Student: The target is a zinc-binding protein from Methanomicrobiaceae: MTDDESPVVLVTCSGISNTGKCTTRAAVQLRQRNPDLIDYHIAASGEGSMAVLEGLDPGSLRVIVIDGCEDFCGRKKAEQCGLVPAGHVVATDCGVVKSGMDEPKFADIEALCRAVKTKMHR

The starting binder is: GSRRARELAEEAGEKFEIAIREFPGFGDELARLRSELLAARRSAAVDRVIERLARLGNKSPALAEFITENGMMDLLDDAADELRRAEQ

Structure prediction before any mutation:
Amino acid sequence: MTDDESPVVLVTCSGISNTGKCTTRAAVQLRQRNPDLIDYHIAASGEGSMAVLEGLDPGSLRVIVIDGCEDFCGRKKAEQCGLVPAGHVVATDCGVVKSGMDEPKFADIEALCRAVKTKMHR
Amino acid sequence: GSRRARELAEEAGEKFEIAIREFPGFGDELARLRSELLAARRSAAVDRVIERLARLGNKSPALAEFITENGMMDLLDDAADELRRAEQ
Repeated sequence: MTDDESPVVLVTCSGISNTGKCTTRAAVQLRQRNPDLIDYHIAASGEGSMAVLEGLDPGSLRVIVIDGCEDFCGRKKAEQCGLVPAGHVVATDCGVVKSGMDEPKFADIEALCRAVKTKMHR
Repeated sequence: GSRRARELAEEAGEKFEIAIREFPGFGDELARLRSELLAARRSAAVDRVIERLARLGNKSPALAEFITENGMMDLLDDAADELRRAEQ
């Protein structure tokens, strides 16, 4: 099958920092705006988050990891669960500045959404 | 460039017209962004409109909500993508 037919999974850091919150907000926005492009979302910080993928072959998934910063919590979670990322986006690489636990700014969420969409289309 | 990109830009332009009326405190900048969008011939020009519109959303939660509810970022992203494909 082509890559266009693989279910798309977003794996987010989803930590409590502004950059981690930004990953959650971006994933929510992307799924809401693009329901035909994104099949699942898994938060690295969530217990039982992998239950969403029960019955699916991990090798059949197109996994895009969205991390807030260089701690790579989302990437580590994906690897721990046997998922091989097809793409990896880091919010601090998209211009998002770490600022404690502040709520993420609208422009930062949108910049991260755009970067993820680029990885989905290649 | 692309006919599809122009159609998307015109649709987004209609949303800008509504926003200019509903958010008069941002009217001048929104009008400039609309004008730049409708004149854009390259993806880079649309990318700049996207970035500036997003920054306006930082200043007003109500404007951010309007941008989201009207799908403005998706229209602009799609327009930029159409132009980018034509540039390759």

Tutor: All structures and binding outcomes here are computed, not measured.

Student: Binder N58 hydrogen-bonds to the backbone of target F106 and A107, and binder M73 rests against target F106 and E110. Is N58F+M73N harmful or helpful?

Tutor: Very harmful, the predictions suggest. No reliable binding pose emerges. Phenylalanine cannot make asparagine's side-chain hydrogen bonds, but either edit could be responsible. The starting binder remains the template, the design that receives further edits.

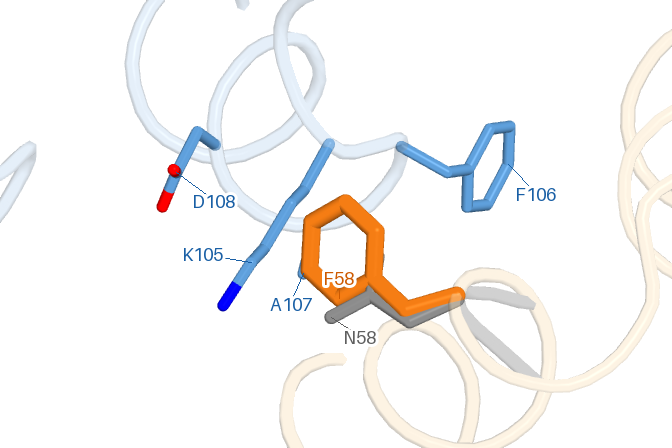
N58F overlaid on the earlier pose near target F106 and A107, with the old side chain gray, the new one orange and target residues blue. Throughout, dashed lines are the polar contacts of just the one model drawn; the text follows the consensus of the predictions, so the two can differ.

Student: Binder I50 touches target R114, and binder A64 touches target F106. Is I50D+A64L predicted to be the better binder?

Tutor: No, predicted far worse, so both edits are dropped. Its placement is uncertain. Leucine may crowd F106, or aspartate may suit a formerly hydrophobic position poorly.

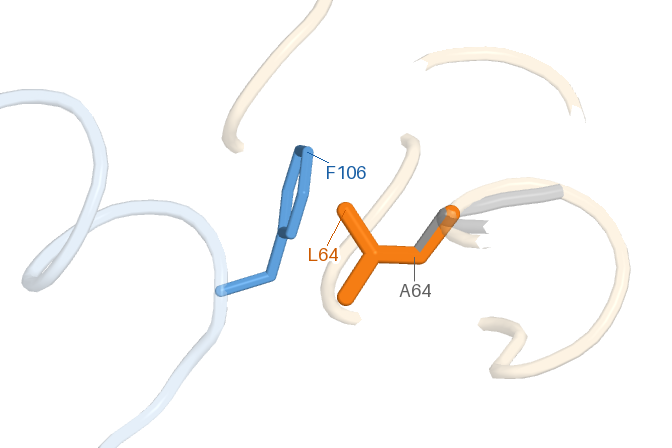
A64L overlaid on the earlier pose beside target F106.

Student: Binder A54 sits against target F106 and A107, while binder D74 forms salt bridges with target R33 and K117. Does A54Q+D74E weaken or strengthen the grip?

Tutor: It greatly weakens the predicted grip, and the template stays. No dependable complex appears. Both edits lengthen side chains, which might spoil a close fit even though the negative charge survives.

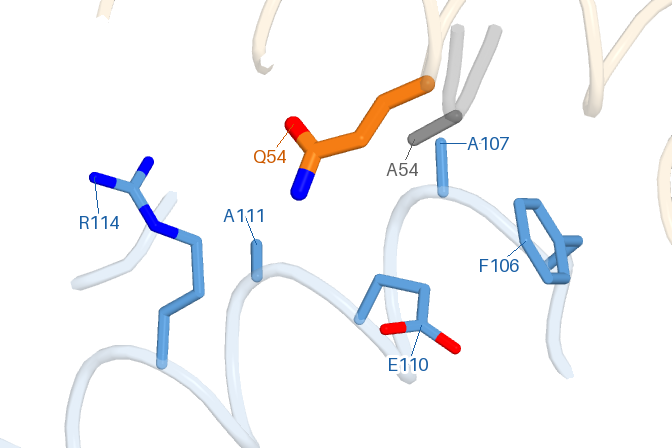
A54Q with target F106, A107 and E110.

Student: Back to binder M73, against target F106 and E110. Is M73S predicted to improve on the template?

Tutor: Yes, an improvement, and this candidate becomes the template. S73 hydrogen-bonds to target E110. A small hydroxyl probably suits that carboxylate better than a long, nonpolar methionine does.

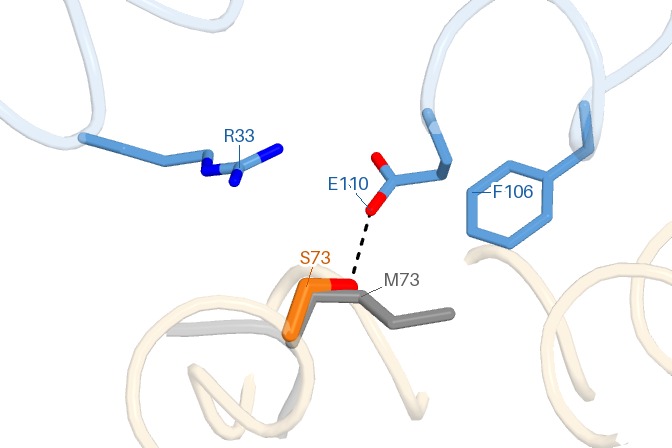
M73S with target R33, F106 and E110.

Student: Binder D77 now leans on target R114 and forms a salt bridge with target K117. Briefly: D77N and binding?

Tutor: It severely impairs predicted binding, so D77 stays. The candidate has no trustworthy pose. Asparagine is similar in size but neutral, so it plausibly gives up the attraction to these basic residues while offering nothing in exchange.

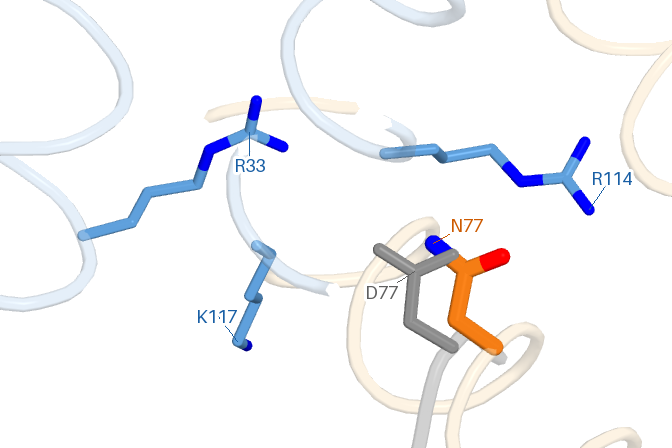
D77N with target R33, R114 and K117.

Student: Binder E51 has no consistent target contact. Binder N58 touches target K105 and A107, besides its hydrogen bonds to the target backbone. Is E51A+N58G harmful or helpful?

Tutor: Apparently very harmful in the model, and neither edit is kept. The binder finds no clear placement. I suspect glycine, which removes the bonding amide and can loosen a helix, though E51A may contribute.

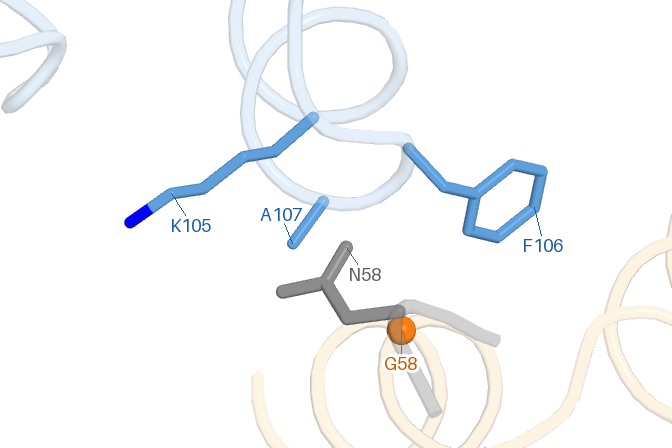
N58G with target K105, F106 and A107.

Student: Binder D74 lies against target R33 and pairs with the charges of both R33 and K117. Is D74Y predicted to be the better binder?

Tutor: No, predicted much worse, so D74 stays. The tyrosine only grazes target R33, N34 and K117. A neutral ring seems a poor substitute for a carboxylate between positive side chains.

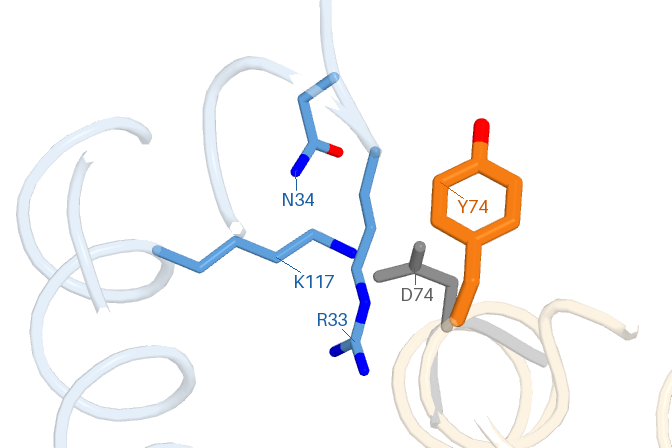
D74Y with target R33, N34 and K117.

Student: Binder S73 hydrogen-bonds to target E110, while binder D78 has no regular partner. Does S73R+D78M weaken or strengthen the grip?

Tutor: It weakens the modelled grip sharply, leaving the template unchanged. There is no reliable pose to inspect. Arginine may be too large here, and both edits make the binder more positive near a basic surface.

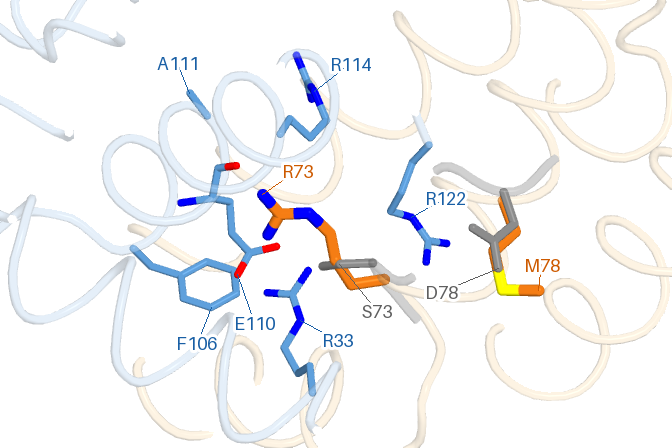
S73R+D78M overlaid on the earlier pose near target R33, F106, E110 and R114.

Student: Binder N58 contacts target K105 and A107 and bonds to the F106 and A107 backbone. Is N58F alone predicted to improve on the template?

Tutor: No, a large step backward, and it is discarded. This edit suffices to leave the pose uncertain. The target's backbone probably needs a polar partner here, which would also fit the glycine candidate.

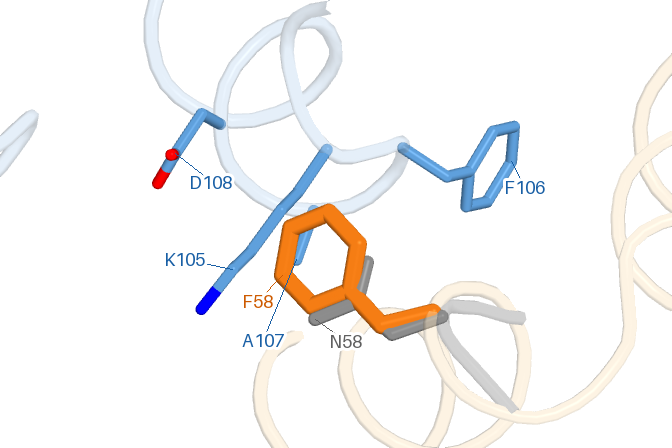
N58F overlaid on the earlier pose near target K105, F106 and A107.

Student: Binder I50 rests on target R114, and binder D81 makes no lasting contact. Briefly: I50A+D81W and binding?

Tutor: The pair improves predicted binding, and both edits enter the template. A50 still touches R114, while W81 lies against target H121. Binder A54 gains contact with target E110, and binder D77 trades its salt bridge with target K117 for packing. The broad tryptophan ring may usefully extend the interface, but this candidate cannot separate the edits.

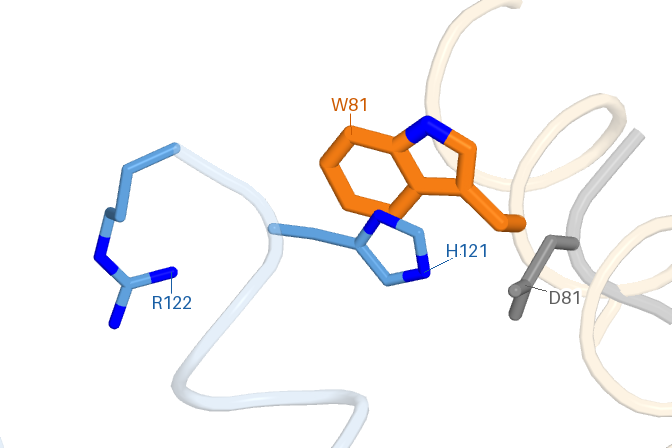
D81W with target H121 and R122.

Student: Binder W81 lies against target H121. Is the reversal W81D harmful or helpful?

Tutor: Harmful, by prediction, so W81 stays. Aspartate hydrogen-bonds to H121, and binder D77 regains salt bridges with target R114 and K117, yet these apparently do not make up for the ring's packing. That supports a contribution from W81 itself.

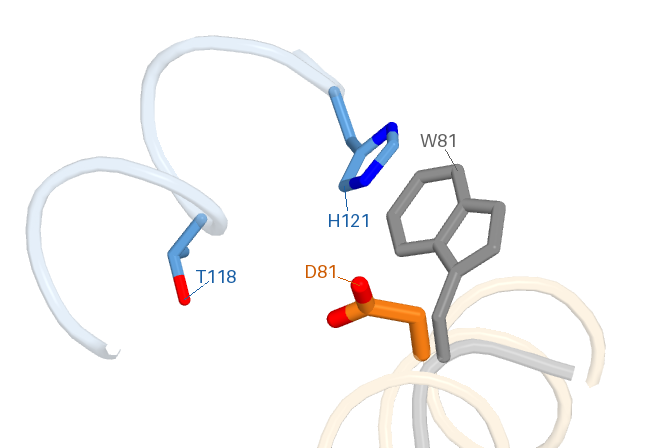
W81D with target T118 and H121.

Student: In the template, binder D77 presses against target R114 and K117. Is D77W predicted to be the better binder?

Tutor: Yes, predicted better, making it the new template. W77 spreads across target E110, C113 and R114. Binder D47 gains a salt bridge with R114, although binder R84 brings a like charge near that arginine. Unlike asparagine, tryptophan probably covers enough surface to repay the lost charge.

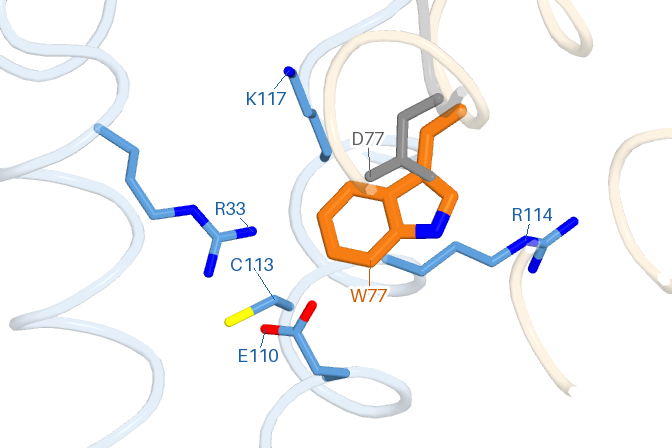
D77W with target E110, C113, R114 and K117.

Student: Binder A54 now nestles against target A107 and E110, and binder D78 forms a salt bridge with target K117. Does A54W+D78K weaken or strengthen the grip?

Tutor: It is expected to weaken it greatly, so the template holds. No convincing pose results. Tryptophan may not fit alanine's space, and lysine could repel K117; their shares are unknown.

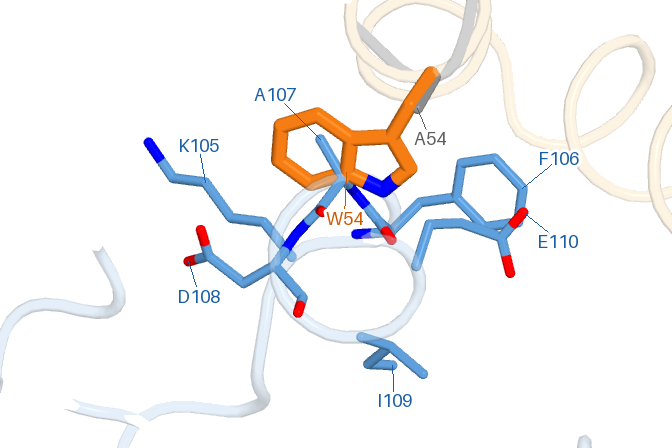
A54W overlaid on the earlier pose near target F106, A107 and E110.

Student: Binder R55 just brushes target A107. Is R55M predicted to improve on the template?

Tutor: No, roughly equal, and R55 is retained. Methionine also only skims A107, so this position probably contributes little with either side chain.

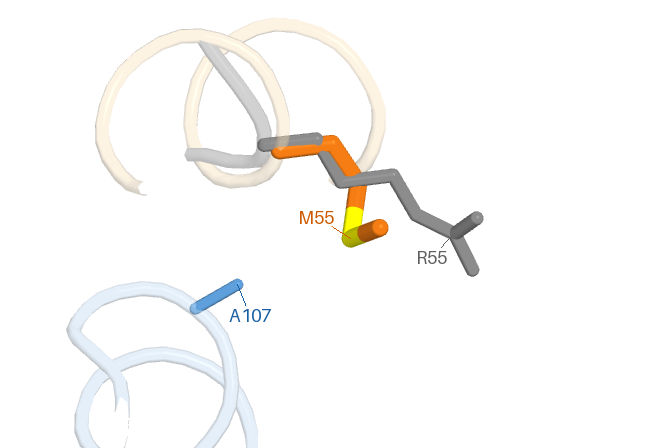
R55M with target A107.

Student: Binder T68 lightly touches target Q29, R33 and F106, while binder W77 covers target E110, C113 and R114. Briefly: T68E+W77E and binding?

Tutor: They impair computed binding heavily, and neither is kept. E68 touches F106 and makes a backbone hydrogen bond with R33, as does binder E69, but E68 also approaches the negative E110. E77 contacts target R114 and K117 and hydrogen-bonds to target T118 and H121. Binder D47 loses its salt bridge, while binder R84 no longer sits close to R114. Repulsion at E110 and lost ring packing may outweigh the new bonds.

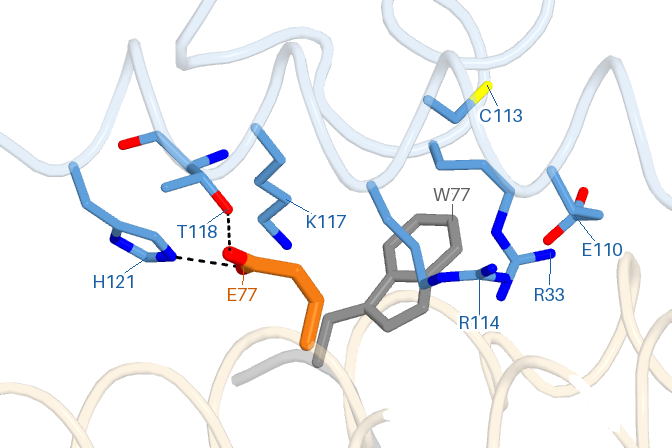
W77E with target E110, C113, R114, K117, T118 and H121.

Student: Binder A64 sits against target F106. Is A64L alone harmful or helpful?

Tutor: Very harmful, according to the prediction, so A64 stays. The binder shifts its pose, and leucine has no stable target contact. The space beside F106 is probably too tight for it.

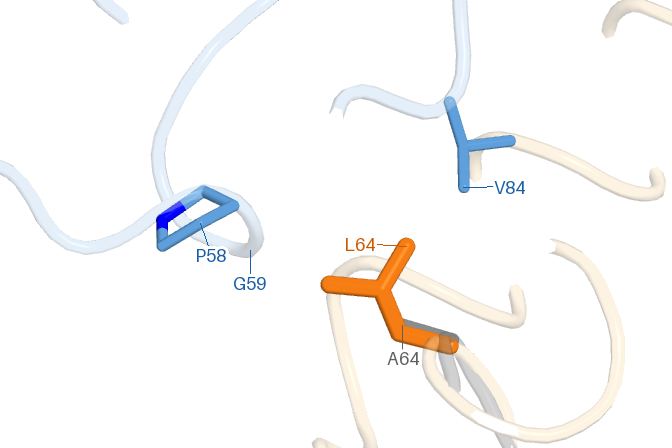
A64L with the old binder overlaid on the new pose, near target P58, G59 and V84.

Student: Which candidate is best overall?

Tutor: The one carrying I50A+M73S+D77W+D81W. It is predicted to bind far better than the start, with a confidently modelled interface. Its sequence is: GSRRARELAEEAGEKFEIAIREFPGFGDELARLRSELLAARRSAAVDRVAERLARLGNKSPALAEFITENGMSDLLWDAAWELRRAEQ

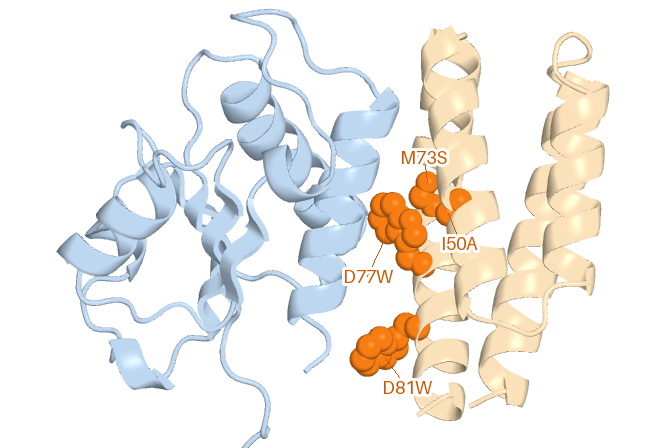
The final complex, with the target pale blue, the binder pale orange and side chains that differ from the start as orange spheres.

Student: What does this target want from a binder?

Tutor: The predictions favor a close fit around target F106 and A107: a small binder A64, probably a small A54, and the amide of N58 bonding to the target backbone. Binder I67 adds nonpolar contact, though no edit tests it.

They also favor a small hydrogen-bond donor at binder position 73 for target E110, and aspartate at 74 for target R33 and K117. Binder D47 and D78 supply further salt bridges. Tryptophans suit binder positions 77 and 81, the first covering target E110, C113 and R114, the second target H121.

They disfavor extra bulk at binder position 64, losing the amide at 58 or the acid at 74, and removing the charge at 77 without adding packing surface. Large residues at 54 and positive charges at 73 or 78 also look risky, although that evidence comes only from paired edits.